The target is the transcriptional coactivator p15 (PC4) C-terminal domain-containing protein from Selenomonadaceae.

Target sequence: MAAKTTRAQNLKKAQDFALSIDATTEIGMLEISATQAIRVSIIRSRGRRYTAITPFWRKKSDDMWKPKAPVWIPVQHTGEIADYLARAAEKIHKKDA

Starting minibinder sequence: QYSAADKEAILARFYDYFKENPDKLKAYKDKYYPDVSEADAIKLAGAYYRYMAPSDPKDPKNIEEFVKYLNQ

The predicted pose of the binder on its target:
């Protein structure tokens, strides 16, 4: 009778959320290390499209990747987020110069 | 994205795994989907597994690890 735990509730929400997705296009998967990655994809859920940024983790390099909570950006705002990321990269680059 | 044939093959592997591990199916269903049929609970597990997009989705080790992750 463990159905009421916070972990179980979160995983049920994640499963239900994934089941609402009716189209997915993977844009890319950045492996940050043997145990951490970030996937960028375009998804459709309940008639709306999002850019999804999903962190992944695993305990060791031969284990299956497991998702963390994604960030879903409505597609009309994806360009603004891209601009902010470009500006952050530029600021980092200037500091190192 | 998986082809229709790949989706069917993955689902068949989930049926095979849970047929061999009925205690794991009961644990999964009781935890997440107590009010749906066993057949539907297996389909839901397969759908979430495909959303995770493992690189070797038909490998039984990945199915076992996925079920253990959700049931722990």
């Amino acid at each position: 009778m463990a159905a009421k735990t916070t972990r179980a509730q979160n995983l049920k929400k994640a499963q239900d959320f994934a089941l609402s997705i009716d189209a997915t296009t993977e844009i890319g998967m950045l492996e940050i290390s043997a145990t951490q990655a970030i996937r960028v994809s375009i998804i459709r859920s309940r008639g709306r499209r999002y850019t999804a940024i999903t962190p992944f983790w695993r305990k060791k390099s031969d284990d299956m990747w497991k998702p963390k909570a994604p960030v879903w950006i409505p597609v009309q705002h994806t360009g603004e987020i891209a601009d902010y990321l470009a500006r952050a990269a530029e600021k980092i680059h200037k500091k190192d110069a | 994205q998986y082809s229709a044939a790949d989706k069917e093959a993955i689902l068949a592997r989930f049926y095979d795994y849970f047929k061999e591990n009925p205690d794991k199916l009961k644990a999964y269903k009781d935890k997440y989907y107590p009010d749906v049929s066993e057949a539907d609970a297996i389909k839901l597990a397969g759908a979430y597994y495909r959303y995770m997009a493992p690189s070797d989705p038909k490998d039984p080790k990945n199915i076992e690890e996925f079920v253990k992750y959700l049931n722990q």

Every structure and binding outcome described here is a computational prediction, not a measurement.

Should E65V+Y69Q go into the affinity-maturation round? In the starting design, our initial reference, both positions lie in helix 4. The binder's Glu65 forms a salt bridge with target Lys66 and a hydrogen bond to the Met64 backbone. Its Tyr69 rests against target Leu11 and Lys66 and makes a backbone hydrogen bond with Arg7.

Result: No; predicted binding falls sharply. The variant cannot be placed reliably on the target, perhaps because it gives up a charge pair and an aromatic ring together.

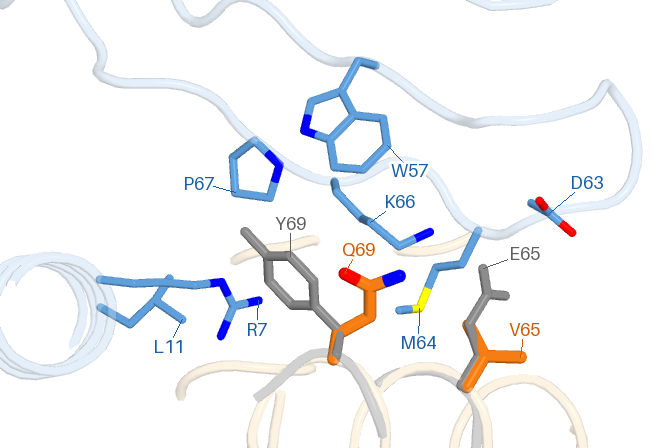
E65V+Y69Q is laid onto the reference pose, with old side chains gray, new ones orange and target residues, including Arg7, Met64 and Lys66, blue. The close-ups each come from a single predicted structure, whose polar contacts are dashed; some don't hold up in repeat predictions, and the text doesn't count them.

Can I order Y32T+M52A+A53N without worrying about losing binding? The binder's Tyr32, in helix 2, covers target Ala8, Leu11 and Lys12. Its Met52, in helix 3, meets target Lys66 and Pro67, while its loop residue Ala53 grazes target Arg39.

Result: Yes, binding is predicted to improve, and this variant becomes the reference. Thr32 keeps only target Lys12, Ala52 keeps Pro67, and Asn53 brushes Glu26 and Arg39. New contacts appear elsewhere with target Lys12, Gln15 and Ala18, so reduced bulk may let the binder settle closer, though no single change can be credited.

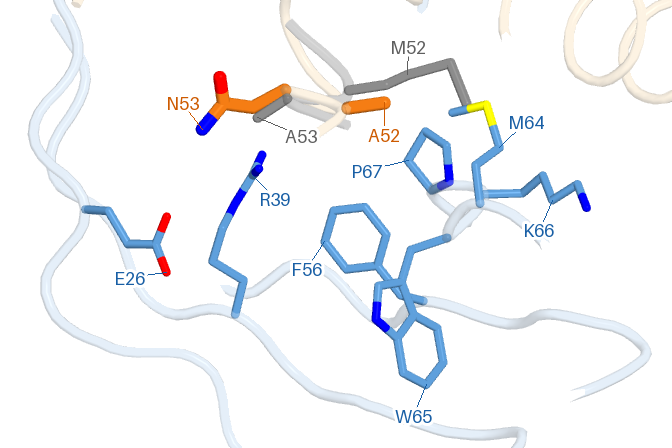
M52A+A53N is shown near target Glu26, Arg39, Lys66 and Pro67.

Would T32Y+Y48M be predicted to bind the target less well than the reference? Binder Thr32 touches target Lys12. Binder Tyr48, in helix 3, sits among target Leu11, Ala14, Gln15 and Pro67 and hydrogen-bonds to the Pro67 backbone.

Result: Yes, far less well in the prediction. Tyr32 regains target Leu11, but Met48 loses both that leucine and the hydrogen bond. A plausible cause is that methionine lacks the ring and hydroxyl that link the target's helix to its loop.

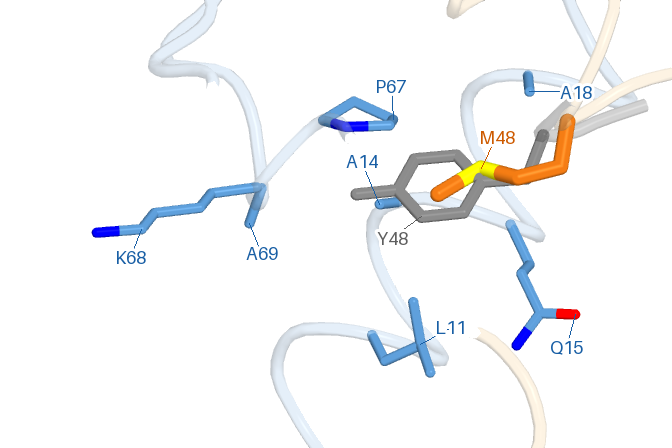
Y48M is shown among target Leu11, Ala14, Gln15 and Pro67.

Does A47L+Y69E belong in the affinity-maturation round? Binder Ala47, in helix 3, faces target Ala18 and Leu19. Binder Tyr69 now lies along target Lys66 and Pro67, with hydrogen bonds to Arg7 and the Pro67 backbone.

Result: No; it is predicted to undermine binding severely. No dependable bound arrangement emerges. Leucine may crowd the target helix, and glutamate is probably a poor substitute for a ring against proline.

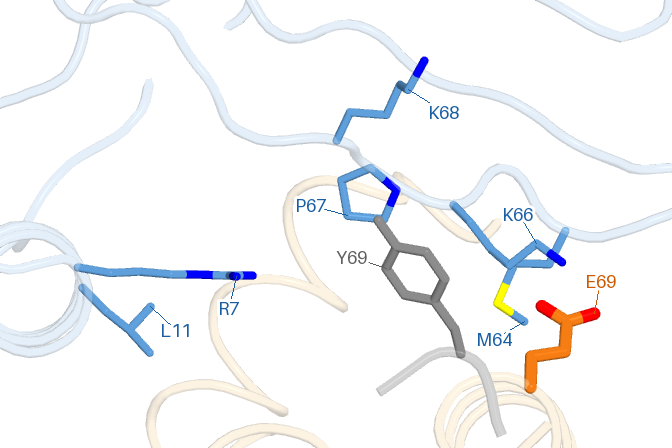
Y69E is shown beside target Arg7, Lys66 and Pro67.

Can I order K61Y+Y69D and expect to keep binding? Binder Lys61, in helix 4, has no lasting contact with the target, whereas Tyr69 engages target Arg7, Lys66 and Pro67.

Result: No, modelled binding drops steeply, and the binder's placement becomes uncertain. Aspartate might seem suited to the nearby positive charges, but it is probably too short and polar to replace tyrosine's packing. The change at position 61 could also contribute.

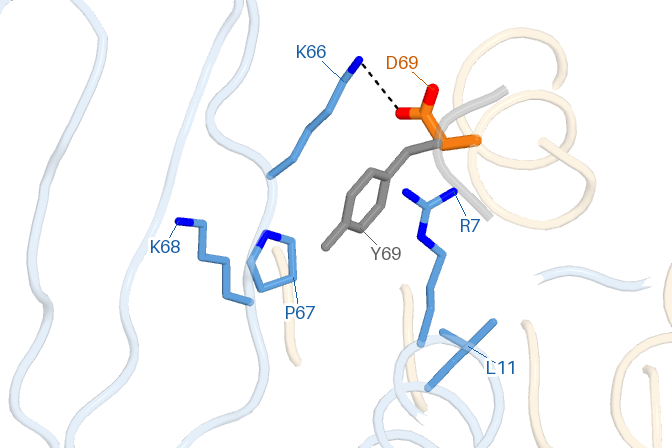
Y69D is shown with target Arg7, Leu11, Lys66 and Pro67.

Would Y33F+L44T be expected to bind less well than the reference? The binder's loop residue Tyr33 leans on target Lys12 and Gln15 and hydrogen-bonds to Asp16 and the Lys12 backbone. Its Leu44, in helix 3, touches target Gln15 and Leu19.

Result: No, it is predicted to bind better, and both changes enter the reference. Phe33 stays against target Lys12 and Gln15 without the hydrogen bonds, and Thr44 retains only Gln15. These lost contacts do not explain the gain, though they suggest that the hydroxyl at position 33 is dispensable.

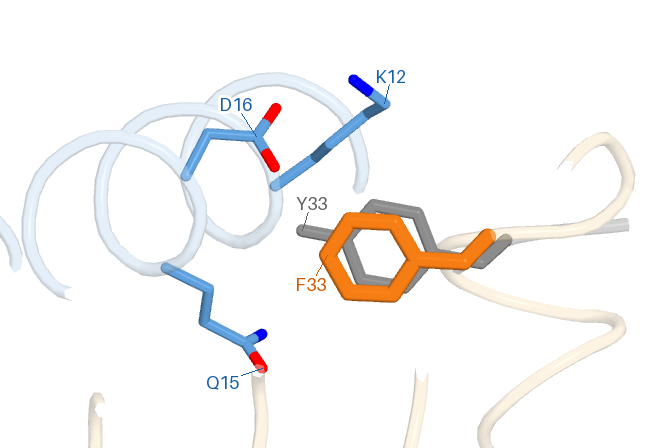
Y33F is shown next to target Lys12, Gln15 and Asp16.

Should A52L+E65K go into affinity maturation? Binder Ala52 sits against target Pro67. Binder Glu65 pairs with target Lys66 and bonds to the Met64 backbone, but also lies near the similarly charged Asp63.

Result: No; computed binding is much weaker, with no trustworthy model of the complex. Lysine could turn attraction to target Lys66 into repulsion, while leucine may be too bulky beside Pro67.

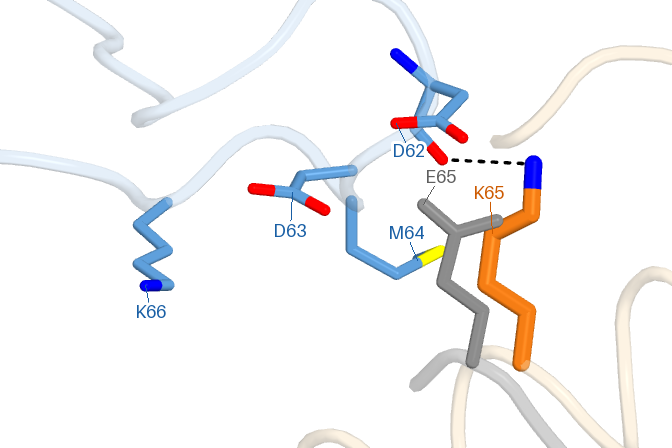
E65K is shown near target Asp62, Asp63, Met64 and Lys66.

Can I order T32Y+Y69F without risking binding? Binder Thr32 reaches only target Lys12. Binder Tyr69 lies on target Lys66 and Pro67 and hydrogen-bonds to the proline's backbone.

Result: Yes, binding is expected to improve, making this the new reference. Tyr32 again spans target Ala8, Leu11 and Lys12. Phe69 loses the bond to target Pro67 but adds contacts with Leu11 and Trp57 and a backbone hydrogen bond with Arg7. Broader packing at either position could account for the gain.

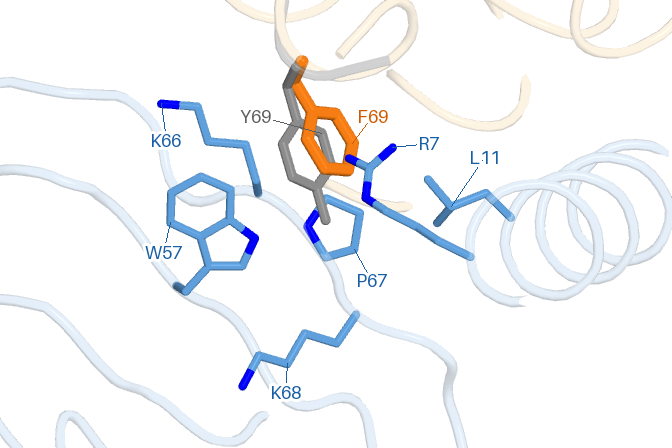
Y69F is shown among target Leu11, Trp57, Lys66 and Pro67.

Is F69Y predicted to bind less well than the reference? It returns a hydroxyl to the binder ring that currently touches target Leu11, Trp57, Lys66 and Pro67.

Result: No, predicted binding is better, and Tyr69 is carried forward. It gives up target Leu11 and Trp57 but recovers the hydrogen bond to the Pro67 backbone, while binder Tyr48 gains one to the backbone of target Lys68. Bonding to this loop seems worth more than the extra nonpolar contact. The net change across these two steps is T32Y alone, so tyrosine is favored at position 32 as well.

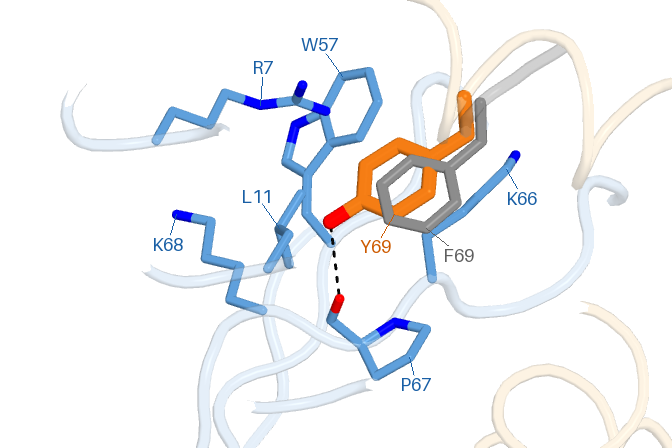
F69Y is shown among target Leu11, Trp57, Pro67 and Lys68.

Should E65K+F66A join the affinity-maturation round? In binder helix 4, Glu65 touches target Asp63 and forms the salt bridge with Lys66, while Phe66 covers target Met64 and Pro67.

Result: No; binding is predicted to suffer greatly. Lys65 merely skims target Asp62, and Ala66 reaches only Met64. Losing both the salt bridge and the ring probably loosens the hold on this loop, although their shares cannot be separated.

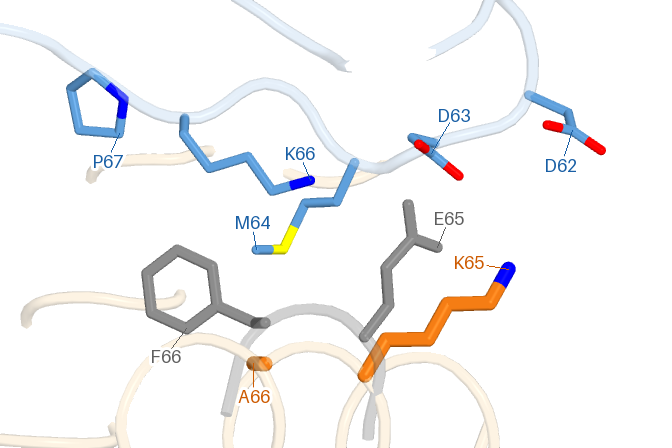
E65K+F66A is shown beside target Asp62, Met64, Lys66 and Pro67.

Can I order F33A+F66Y without worrying about binding? Binder Phe33 lies across target Lys12, Gln15 and Asp16, and binder Phe66 rests on target Met64 and Pro67.

Result: No, a large drop in binding is predicted. Ala33 makes no consistent contact, whereas Tyr66 keeps both partners. Binder Tyr48 also loses its hydrogen bond to target Pro67. The missing ring at position 33 is the simpler explanation, but the added hydroxyl at 66 may disturb the fit too.

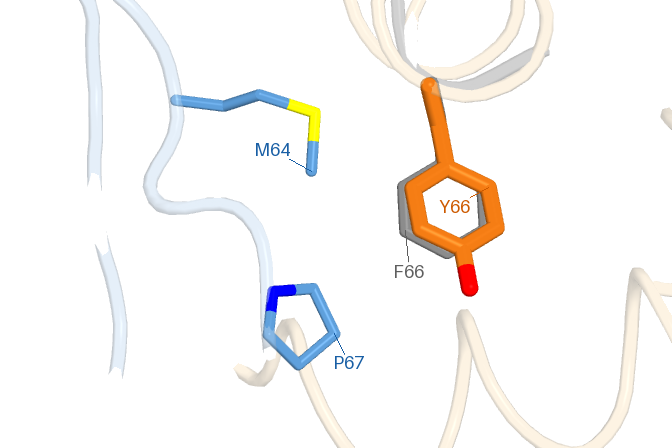
F66Y is shown against target Met64 and Pro67.

Would P54G+V67E+Y69F be expected to bind less well than the reference? The binder's loop residue Pro54 touches target Met64, and its Val67, in helix 4, has no regular target partner. Its Tyr69 contacts target Arg7, Lys66 and Pro67.

Result: Yes, computed binding is far poorer, and no convincing pose is found. Phenylalanine has already compared unfavorably with tyrosine at position 69. A more flexible loop and a new charge in helix 4 might also unsettle the binder's fold.

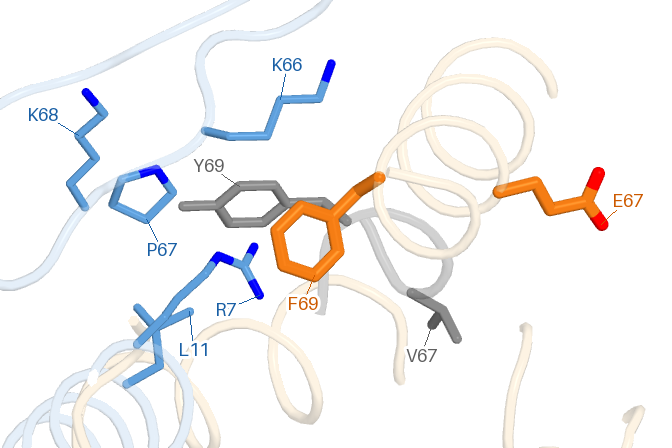
V67E+Y69F is laid onto the reference pose near target Arg7, Lys66 and Pro67.

Should Y32T+A52G go into the affinity-maturation round? Binder Tyr32 covers target Ala8, Leu11 and Lys12, and the methyl group of binder Ala52 meets target Pro67.

Result: No; it substantially weakens predicted binding. Thr32 retains only target Lys12, Gly52 scarcely reaches Arg39, Phe56 and Pro67, and binder Tyr69 and Gln72 lose their backbone bonds with target Arg7. An earlier reference accommodates threonine, so glycine probably adds to the cost by removing packing and destabilizing helix 3.

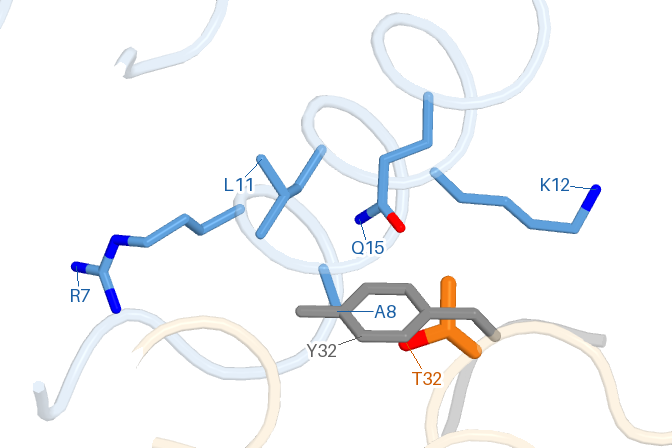
Y32T is shown facing target Ala8, Leu11 and Lys12.

Can I order Y48M+A52D and count on keeping binding? Binder Tyr48 nestles against target Leu11, Ala14 and Gln15 and bonds to the backbones of Pro67 and Lys68. Binder Ala52 touches that same proline.

Result: No, binding is expected to fall heavily. The pose is too uncertain for contacts to be read. Methionine cannot replace tyrosine's hydrogen bonds, and aspartate would probably press a charge against nonpolar proline.

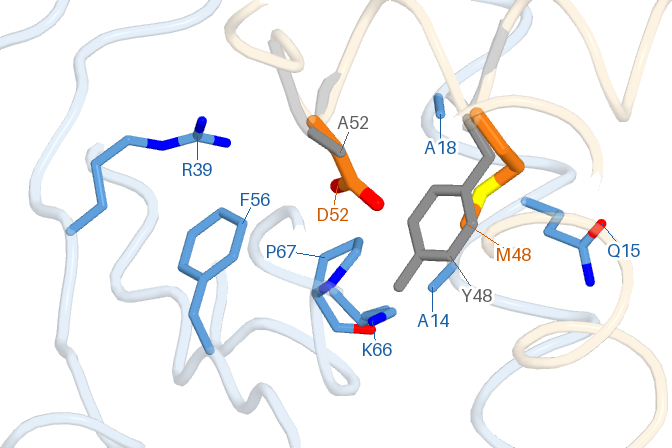
Y48M+A52D is laid onto the reference pose near target Ala14, Gln15, Arg39 and Pro67.

Is K43E predicted to bind less well than the reference? Binder Lys43, in helix 3, makes only glancing contact with target Leu19.

Result: No, it is predicted to bind about as well, and the reference stays unchanged. Glu43 likewise just grazes target Leu19, which suggests that charge matters little at this edge of the interface.

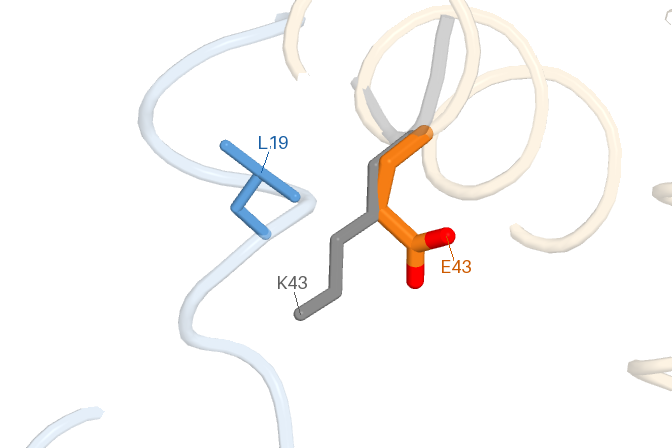
K43E is shown beside target Leu19.

Does N62V+Y69L merit a place in affinity maturation? Binder Asn62, in helix 4, touches target Met64. Binder Tyr69 lies on target Lys66 and Pro67 and hydrogen-bonds with Arg7 and Pro67.

Result: No; modelled binding is much worse, with no reliable placement on the target. Leucine is hydrophobic but has neither ring nor hydroxyl, a likely cost that cannot be separated from the change at position 62.

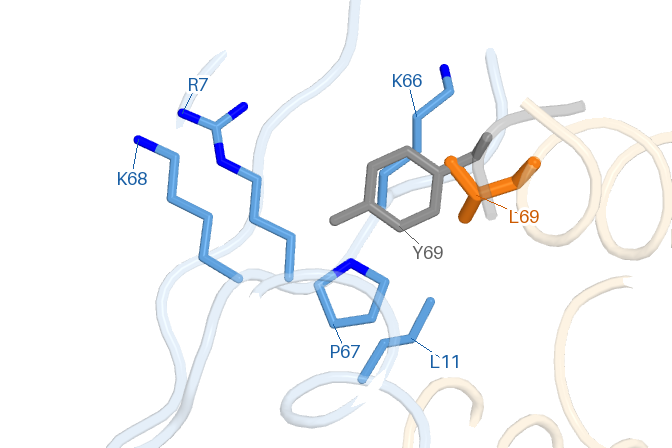
Y69L is shown near target Arg7, Lys66 and Pro67.

The best design of the series is the reference reached with F69Y. It differs from the start by Y33F+L44T+M52A+A53N and is predicted to bind far better, with a confidently modelled interface.

Final sequence: QYSAADKEAILARFYDYFKENPDKLKAYKDKYFPDVSEADAIKTAGAYYRYANPSDPKDPKNIEEFVKYLNQ

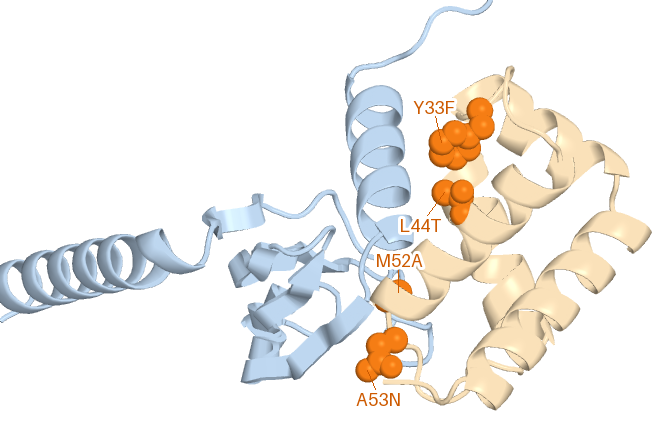
The whole final complex shows the target in pale blue and the binder in pale orange, with side chains that differ from the start as orange spheres.

The predictions favor a binder whose aromatic side chains hold both the target helix from Arg7 to Leu19 and the target loop from Asp63 to Pro70. Against the helix, tyrosine does better than threonine at binder position 32, and position 33 appears to need a ring but no hydroxyl. Binder Tyr48 bridges helix and loop, and both it and Tyr69 hydrogen-bond to the loop's backbone. The evidence for that hydroxyl is most direct at position 69.

Around the target loop, the favored binder also has a small alanine at 52, phenylalanine at 66, and glutamate at 65 to pair with target Lys66. Binder Tyr51, never varied, extends the interface to target Ile21, Arg39, Thr54 and Pro70. Binder Thr44 and Asn53 accompany gains without being tested alone, and position 43 tolerates either charge.

The predictions argue against removing the rings at binder positions 32, 33, 48, 66 or 69, giving up the negative charge at 65, or putting glycine, aspartate or a bulky residue at 52. Most of these warnings come from combined changes, so they are firmer for the combinations than for any one position.